Target, prebacteriocin from Lactobacillaceae: MINHGAVKQLLDQLSQAYGDPEVKQSAAAQKMIFASAQELEKSQDCDLVATKLCKEMVLSYWFHQNNFPKALIVLHHQIKSRAIKYDAMAITSMMLTSWF

Starting antibody Fv, heavy and light variable domains: VH: EVKLHQSGAELVNPGASVKISCKAPGYSTSFFYMEWVKQRPGHGLEWIGEILPFSGKTNYNEKFKDKATFTADTSSNTAYMQLSSLTSDDSAVYYCAKSVRFYWGQGTTVTVSS VL: DIELTQSPSSMYASLGERVTITCKASQDVGDELNWFQQKPGKSPKTLIYHASKLMDGVPSRFSGSGSGQDYSLIISSLEFEDMGIYYCLQDYTYPFTFGGGTKLELK

A model of the two together, with the target as the first chain:
Amino acid sequence: MINHGAVKQLLDQLSQAYGDPEVKQSAAAQKMIFASAQELEKSQDCDLVATKLCKEMVLSYWFHQNNFPKALIVLHHQIKSRAIKYDAMAITSMMLTSWF
Amino acid sequence: EVKLHQSGAELVNPGASVKISCKAPGYSTSFFYMEWVKQRPGHGLEWIGEILPFSGKTNYNEKFKDKATFTADTSSNTAYMQLSSLTSDDSAVYYCAKSVRFYWGQGTTVTVSS
Amino acid sequence: DIELTQSPSSMYASLGERVTITCKASQDVGDELNWFQQKPGKSPKTLIYHASKLMDGVPSRFSGSGSGQDYSLIISSLEFEDMGIYYCLQDYTYPFTFGGGTKLELK
């Protein structure tokens, strides 16, 4: 059974990040969040969307450390528990851990 | 804080249709469902359904599937609910609400004359 | 459909009293339980969402608790402006459903 409350909660979290002033100035951040919202609407799969988005945010941090929106750090914290299928240890070992 | 503004009260004849609007600021830059709710004295609150404006996706309560039709116009930040084939049972206050935190509109009273 | 049963249907309480209103769901709703206040002639106002999260601008005397099928709205110290009707709503599964309401009146 799909938990529609969880889908809407994740959608609200994506919406708050999307409206952030720093995110609005980053085309990459906007595209990442908008694509996540589209996938969530189609699949209704919160864990998958959170997993993909967390991976994209970590990669984006790697390339854009000086301009990385703080709202994406907040979003990552809010959704990371849903991303348990993709081992956080594996992500950490591949990426610098200064974000966490 | 989100403030939703609904269209004004309607007095309509049986068998007619009415279209209620619900406007929200920041509508085109947000990912949310607009919920529609009916309130009648003695019947409490009933969920009619919802629309996700950025895609147009709708979910209807089966009780209202043949009564209500949702649309949205993102360029005007407005969601709409059309009620068709009106009867006295459709006389109620109708609310829009922005999920997930349920920011409520002020309500629209529809009165179906006998 | 998930049935939400609120208790009590109405009550009288004194200023400063601790008030508890309950909402029992016919099945587990996964903490997707919301509380609204409605005053005469006004639209509902959200107090609590996701079982226990306090809506911005709502006084801290309001709190929500519970899980699974059993949820409560708590007013730690009743104030005059707290009169009205209180509703719960589950937004866990379609169709979303409301409780029957609890009318709260001052003694």
């Amino acid at each position: 059974m799909i938990n529609h409350g969880a889908v809407k909660q994740l959608l609200d979290q994506l919406s708050q990040a999307y409206g952030d002033p720093e995110v609005k100035q980053s085309a990459a951040a906007q595209k990442m969040i908008f694509a996540s919202a589209q996938e969530l609407e189609k699949s209704q799969d919160c864990d998958l969307v959170a997993t993909k988005l967390c991976k994209e945010m970590v990669l984006s941090y790697w390339f854009h450390q000086n301009n990385f929106p703080k709202a994406l750090i907040v979003l990552h914290h809010q959704i990371k528990s849903r991303a348990i299928k993709y081992d956080a240890m594996a992500i950490t070992s591949m990426m610098l851990t200064s974000w966490f | 804080e989100v403030k939703l503004h609904q269209s004004g009260a309607e007095l309509v004849n049986p068998g007619a249709s009415v279209k209620i609007s619900c406007k929200a600021p920041g509508y085109s830059t947000s990912f949310f469902y607009m919920e529609w709710v009916k309130q009648r004295p003695g019947h409490g609150l009933e969920w009619i359904g919802e629309i996700l404006p950025f895609s147009g996706k709708t979910n209807y309560n089966e009780k209202f599937k043949d009564k209500a039709t949702f649309t949205a116009d993102t360029s005007s930040n407005t969601a709409y609910m059309q009620l068709s084939s009106l009867t006295s049972d459709d006389s109620a206050v109708y609310y829009c609400a922005k999920s997930v935190r349920f920011y409520w509109g002020q309500g629209t009273t529809v009165t179906v004359s006998s | 459909d998930i049935e939400l049963t609120q208790s009590p249907s109405s009550m009288y309480a004194s200023l400063g009293e601790r008030v508890t209103i309950t909402c029992k769901a016919s099945q587990d709703v996964g903490d997707e339980l919301n509380w609204f206040q409605q005053k005469p002639g006004k639209s509902p106002k959200t107090l609590i969402y996701h079982a226990s999260k306090l809506m911005d601008g709502v006084p801290s005397r309001f709190s929500g608790s519970g899980s699974g099928q059993d949820y409560s709205l708590i007013i730690s110290s009743l104030e005059f402006e707290d009169m009205g009707i209180y509703y719960c709503l589950q937004d866990y599964t379609y169709p979303f459903t409301f409780g029957g309401g609890t009318k709260l009146e001052l003694k």

The site took in the target's N-terminal residues, the helical stretch from H4 to Y18, and a second helical patch from F34 to E41. At the start, the light chain's CDR-L3 lay against target M1, N3, H4 and G5. Heavy E35 and E50 formed salt bridges with target K8, heavy R101 paired with target D12, and heavy F31 and F54 covered the largely hydrophobic surface around target F34 and A37.

All structures and binding outcomes here were computed, and none was measured. Numbering runs sequentially along each chain, without an antibody numbering scheme. Each mutant was built on, and compared with, the best design so far.

With heavy K57R + heavy V100D, predicted affinity climbed. In CDR-H2, the lysine had only rested against target E41, whereas the arginine formed a salt bridge with it, hydrogen-bonded to its backbone and reached target Q44. In CDR-H3, the aspartate kept the valine's contacts with target K8 and D12 and added Q9, but put a negative charge close to D12. The arginine seemed the likelier source of the gain, though neither replacement was tried alone. Both were carried forward.

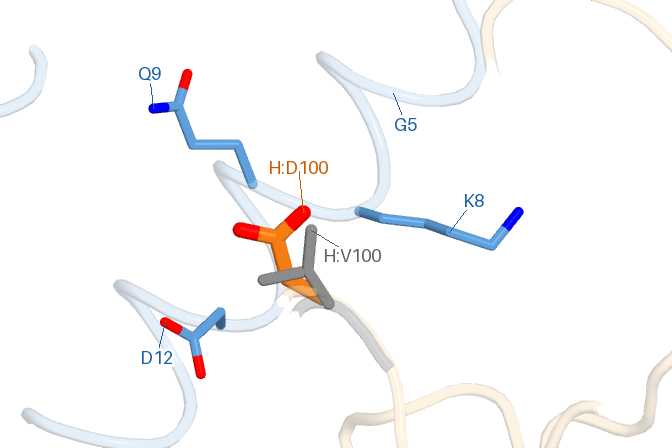
Heavy V100D beside target G5, K8, Q9 and D12, with the old side chain gray, the new one orange and target residues blue, as in all the close-ups. Throughout, dashed lines are the polar contacts of just the one model drawn; only those that persist from model to model count as bonds in the text.

The mutant heavy F54L + heavy R57Y + light G30D was predicted to bind far worse and was dropped. It gave no reliable complex, so only the old contacts could be read. Heavy F54 had covered target F34, A37 and Q38, and light G30 had grazed target N3. A smaller side chain at heavy 54 and loss of the charge pair between heavy R57 and target E41 were both plausible costs.

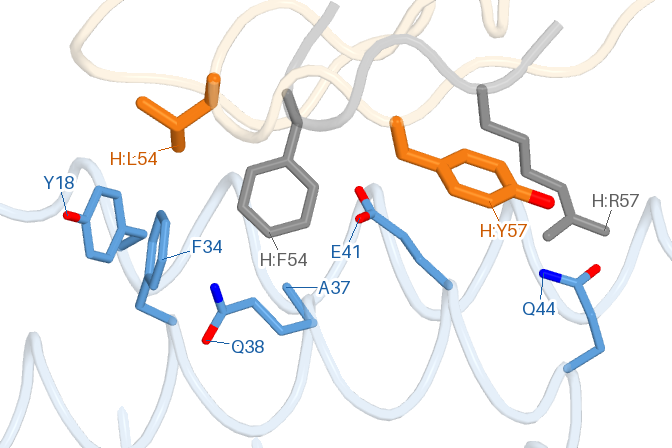
Heavy F54L + heavy R57Y with target Y18, F34, A37, Q38, E41 and Q44.

One would expect heavy T29L + heavy R101Y + light D91T to bind much more weakly, and it was set aside. Its placement on the target was uncertain. Tyrosine could not reproduce the salt bridge from heavy R101 to target D12. Light D91 had bonded to target G5 through its backbone, so any harm there was probably indirect, and heavy T29 had only brushed target S15.

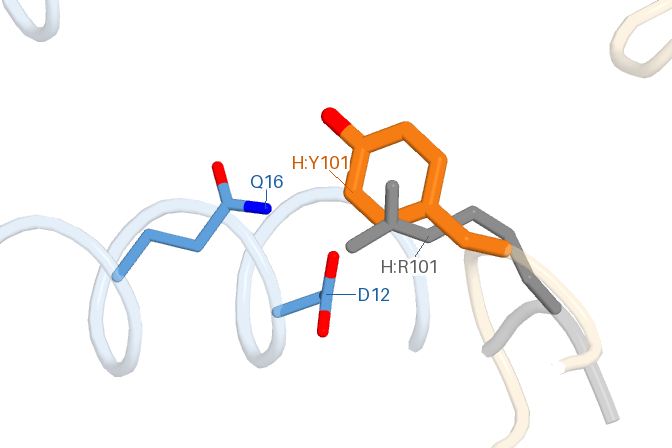
Heavy R101Y with target D12 and Q16.

Heavy F31Y + light Y92L + light F96W seemed to leave modelled affinity lower and was not kept. No dependable structure emerged. Heavy F31 had sat among target L11, L14, S15, Y18, F34 and A37, where an added hydroxyl might have been hard to bury. Light Y92 had lain on target M1 and N3, and light F96 on target H4 and K8, so the mutant also changed the shape of the surface holding the N-terminus.

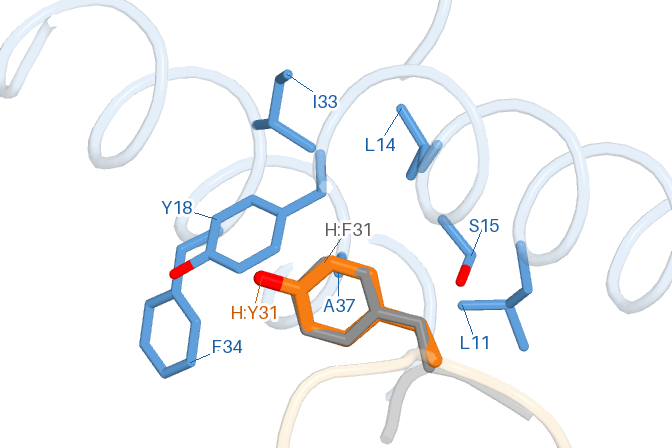
Heavy F31Y with target L11, L14, S15, Y18, I33, F34 and A37.

When heavy F54L + heavy S55A was made, computed affinity slipped, and the pair was discarded. The binding mode was unresolved, but the replacements removed the ring lying on target F34, A37 and Q38 and the hydroxyl that had hydrogen-bonded to target E41. Either loss could have loosened CDR-H2.

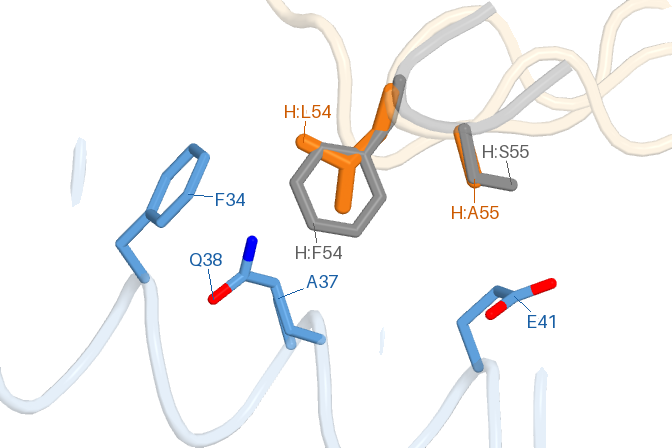
Heavy F54L + heavy S55A with target F34, A37, Q38 and E41.

With heavy F31E + heavy E50D + light D91Y in place, predicted binding was far worse, and none of these was retained. There was no trustworthy complex to inspect. Glutamate at heavy 31 would have brought a charge into a mostly nonpolar patch, while the shorter aspartate at heavy 50 might have fallen short of target K8. Tyrosine also added bulk at light 91, where the backbone had met target G5.

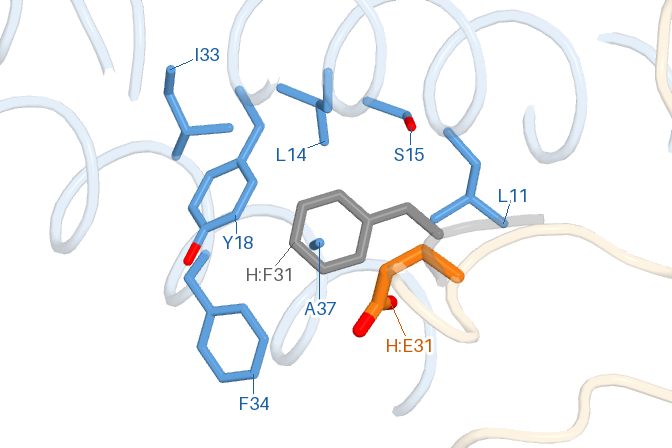
Heavy F31E with target L11, L14, S15, Y18, I33, F34 and A37.

The mutant heavy D100F + light L33V + light Y94V was expected to bind more tightly. Phenylalanine lay against target K8, Q9 and D12 as the aspartate had, but offered a broad ring and no repulsion from D12, a reasonable explanation for the gain. Light V94 still touched target H4, light 33 had no consistent contact in either form, and light H50 lost touch with target Q9. All three replacements went forward.

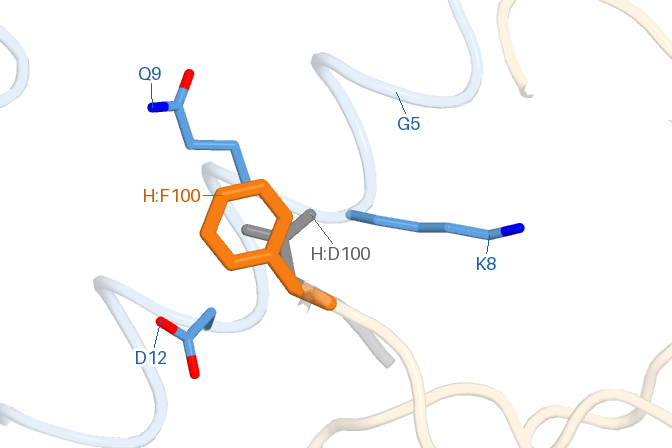
Heavy D100F with target G5, K8, Q9 and D12.

Heavy S30T + light E32N appeared to leave predicted affinity about where it was. In CDR-L1, the asparagine exchanged the glutamate's packing on target N3 and G5 for a hydrogen bond to N3, perhaps an even trade. Heavy 30 remained at the rim, grazing target S15 and now Y18. The best design so far stayed unchanged.

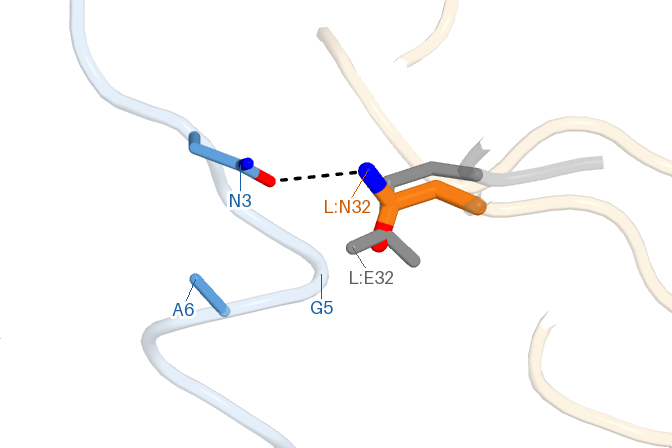
Light E32N with target N3, G5 and A6.

Heavy S30K + heavy S99Y sent computed affinity down sharply and was rejected. The mutant could not be placed with confidence. Heavy S30 had hardly met target S15, but heavy S99 had sat directly against target K8, where a tyrosine might have crowded the lysine and its acidic partners.

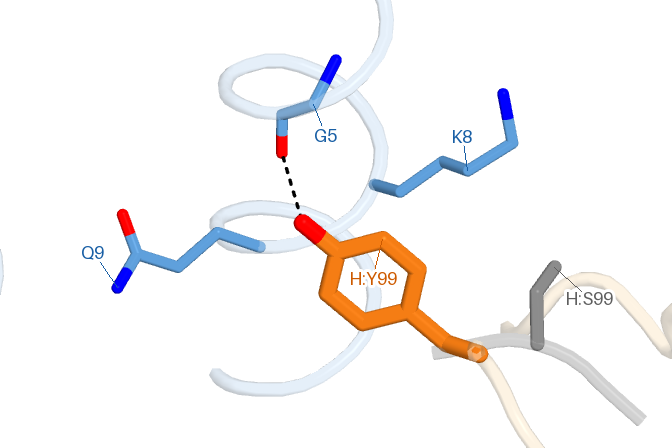
Heavy S99Y with target G5, K8 and Q9.

For heavy F31Y + heavy S99L + heavy R101Y, the prediction was much poorer binding, so it went no further. Without a credible complex the cause stayed open. It combined a hydroxyl in the nonpolar patch, extra bulk beside target K8, and removal of a positive charge near target D12, although heavy R101 had only skimmed D12 and Q16 in the best design so far.

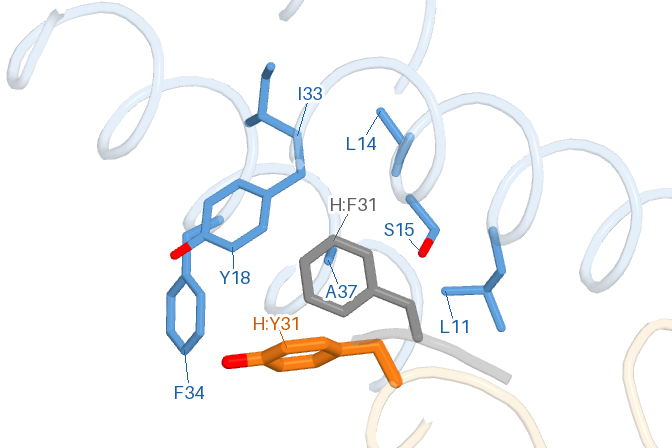
Heavy F31Y, laid onto the earlier design's pose, with target L11, L14, S15, Y18, I33, F34 and A37.

One would expect heavy F54M + heavy R57E + heavy F100L to bind far more weakly, and it was abandoned. Its structure on the target was unreliable. The clearest suspect was the charge reversal at heavy 57, which would have set a glutamate against target E41. The rings covering target F34 and Q9, heavy F54 and F100 respectively, were lost at the same time.

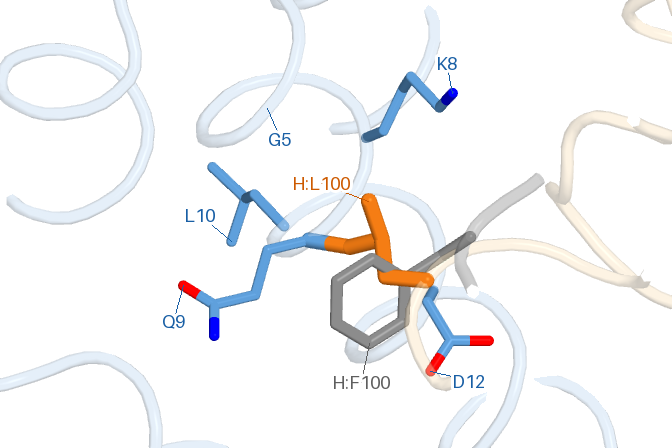
Heavy F100L with target G5, K8, Q9, L10 and D12.

Heavy F31L + heavy F100P + light T93A left modelled affinity much lower and was not adopted. No convincing arrangement was found. Proline removed the ring against target K8, Q9 and D12 and could have distorted CDR-H3. Leucine offered less surface to the patch around target F34, while light T93 had been only marginally in contact with target H4.

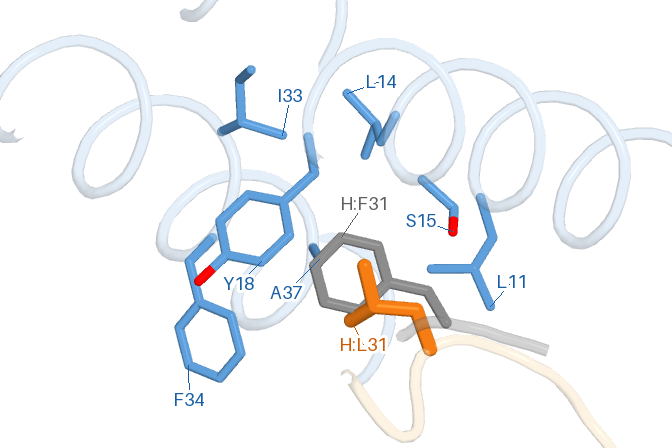
Heavy F31L with target L11, L14, S15, Y18, I33, F34 and A37.

With heavy F31L + light T93D + light F96E, predicted affinity rose. Light F96 had simply packed against target H4 and K8, but the glutamate hydrogen-bonded to H4 and formed a salt bridge with K8, suiting that polar, basic spot. Heavy L31 kept target S15, Y18, F34 and A37 while giving up L11 and L14, and light D93 remained peripheral. Elsewhere, heavy T29 gained a hydrogen bond to target S15 and contact with Y18, and heavy E50 bonded to target H4.

All three replacements were carried forward, with light E96 the most plausible contributor. The result also suggested that leucine at heavy 31 had not, by itself, sunk the previous mutant.

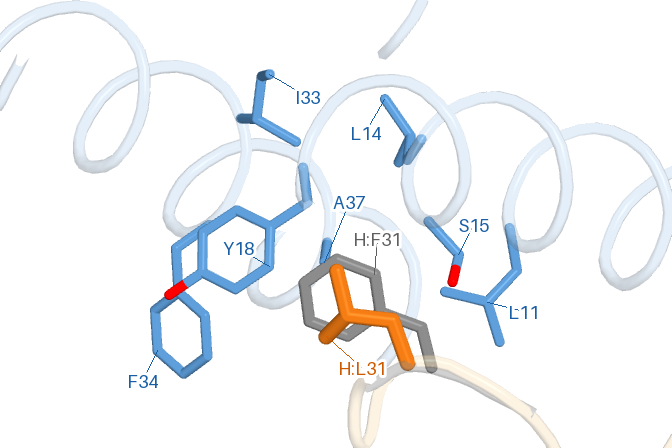
Heavy F31L with target L11, L14, S15, Y18, I33, F34 and A37.

The mutant heavy E50D + heavy S55F + heavy S99K was computed to bind far worse and was dropped. It had no well-defined binding mode. Shortening heavy E50 risked its bonds to target H4 and K8, lysine at heavy 99 would have put like charges together at K8, and phenylalanine at heavy 55 might have crowded target E41.

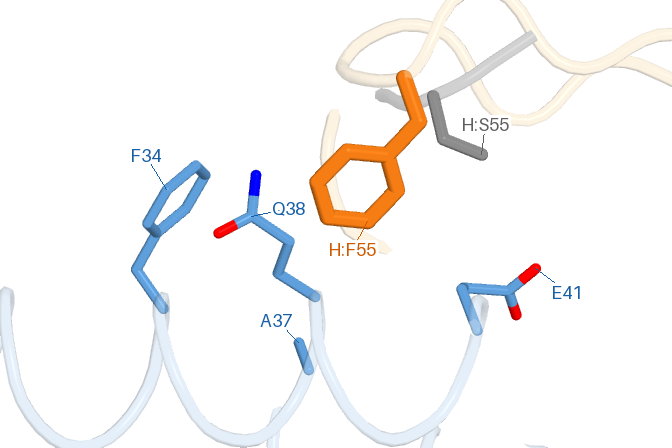
Heavy S55F with target F34, A37, Q38 and E41.

Heavy F100P + heavy R101M + light E32N was expected to bind much more weakly and was set aside. Proline retained target D12 but lost K8 and Q9, and methionine replaced a salt bridge to D12 with glancing contact. Light N32 only brushed target N3, G5 and A6. Heavy T29, L31 and L52 also lost interactions with target S15, F34 and E41, respectively. New hydrogen bonds from heavy S55 to target E41 and heavy S99 to target K8 apparently did not compensate.

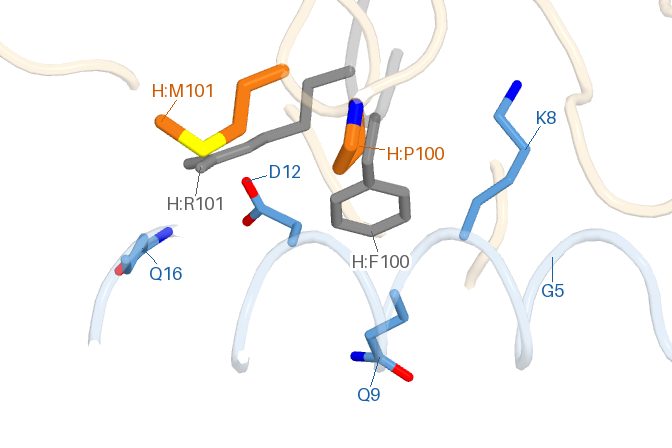
Heavy F100P + heavy R101M with target G5, K8, Q9, D12 and Q16.

Heavy Y33K + heavy S99G + light Y92T left predicted affinity far lower and was discarded. The complex was too uncertain to read. Heavy Y33 had lain on target K8 and L11, so lysine swapped a packing surface for probable repulsion. Glycine removed the small side chain beside K8, and threonine removed the ring over target M1 and N3.

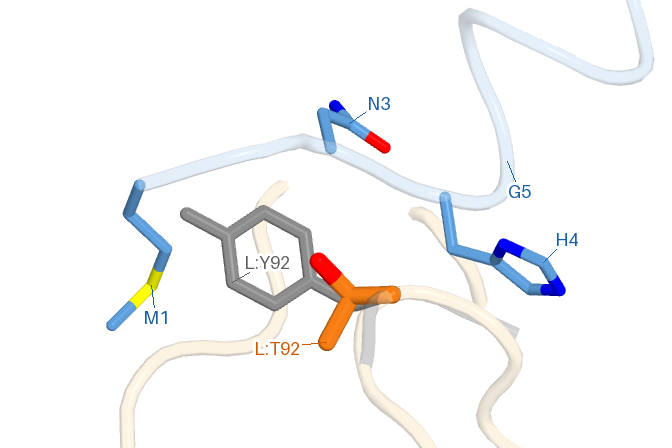
Light Y92T, laid onto the earlier design's pose, with target M1, N3, H4 and G5.

When heavy E50N + heavy F100I + light E32R was made, modelled affinity fell steeply, and it was not kept. Neutral heavy N50 barely reached target H4 and K8, losing both the hydrogen bond and the salt bridge, which was probably the main cost. Heavy I100 touched the same residues as the phenylalanine, and light R32 shifted from target N3 and G5 to G5 and Q9. Heavy T29 and L52 lost contacts, despite new bonds from heavy S55 to target E41 and from the light Y92 backbone to target G5.

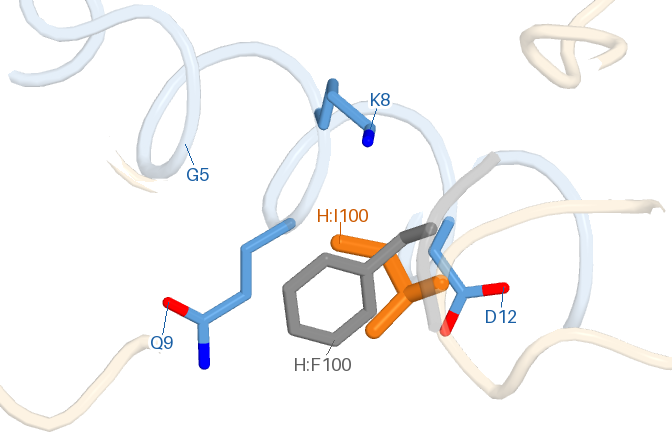
Heavy F100I with target G5, K8, Q9 and D12.

With light G30E + light E32N + light P95H, the binder was predicted to bind better. Light 30 went from no consistent contact to a hydrogen bond with target N3, and light N32 bonded to the same residue. Light 95 stayed out of steady contact. Heavy K98 gained a salt bridge with target D12, heavy R101 bonded to target Q16 and heavy Y33 reached target H4, while heavy R57 packed less against target E41.

Since light E32N had earlier appeared in a neutral mutant and a much weaker one, the gain probably depended on its companions. All three replacements were kept.

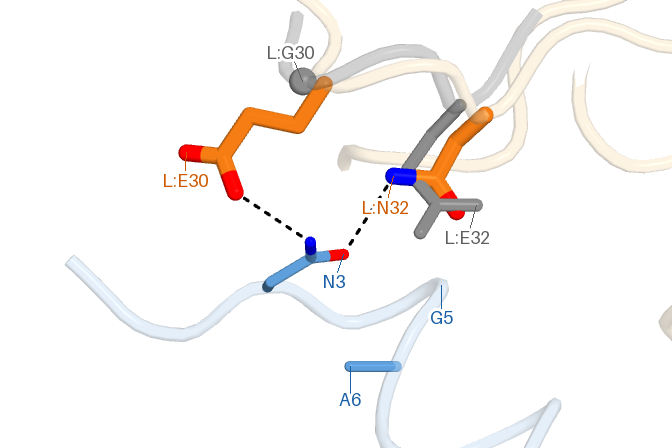
Light E32N + light G30E with target N3, G5 and A6.

That mutant was the best overall, with a confidently modelled interface and far better predicted binding than the start. It carried heavy F31L + K57R + V100F and light G30E + E32N + L33V + T93D + Y94V + P95H + F96E.

Final design: VH: EVKLHQSGAELVNPGASVKISCKAPGYSTSLFYMEWVKQRPGHGLEWIGEILPFSGRTNYNEKFKDKATFTADTSSNTAYMQLSSLTSDDSAVYYCAKSFRFYWGQGTTVTVSS VL: DIELTQSPSSMYASLGERVTITCKASQDVEDNVNWFQQKPGKSPKTLIYHASKLMDGVPSRFSGSGSGQDYSLIISSLEFEDMGIYYCLQDYDVHETFGGGTKLELK

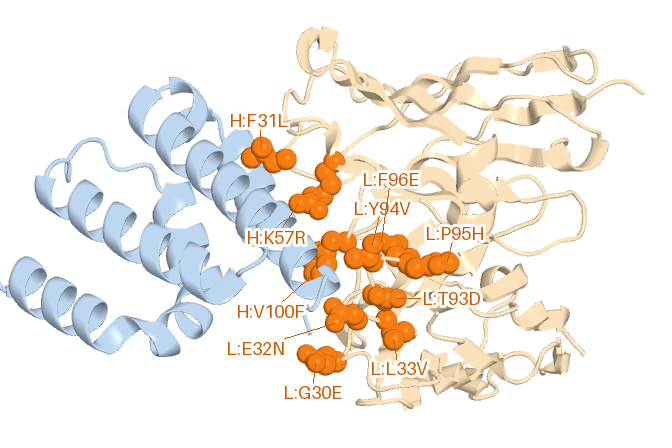
The whole final complex, with the target pale blue, the binder pale orange and side chains that differ from the start as orange spheres.

Overall, the predictions favored matching the target's charges. Target K8 was best served by glutamates at heavy 35, heavy 50 and light 96, with heavy Y33 and a small serine at heavy 99 alongside. Target D12 suited the positive heavy K98 and R101, and target E41 suited heavy R57. Around these, the favored design had phenylalanine at heavy 100, hydrophobic heavy L31 and aromatic heavy F54 over target F34 and A37, and hydrogen-bonding side chains at light 30 and 32 for target N3. Light D91 and Y92 held target G5 and H4 backbone to backbone.

The predictions argued against shortening or neutralizing heavy E50, replacing heavy S99 or F54, removing the positive charge at heavy 57 or 101, and putting proline at heavy 100 or a polar group at heavy 31. Every replacement was tested in combination, so these are tendencies of the modelled interface, with no single residue's contribution isolated.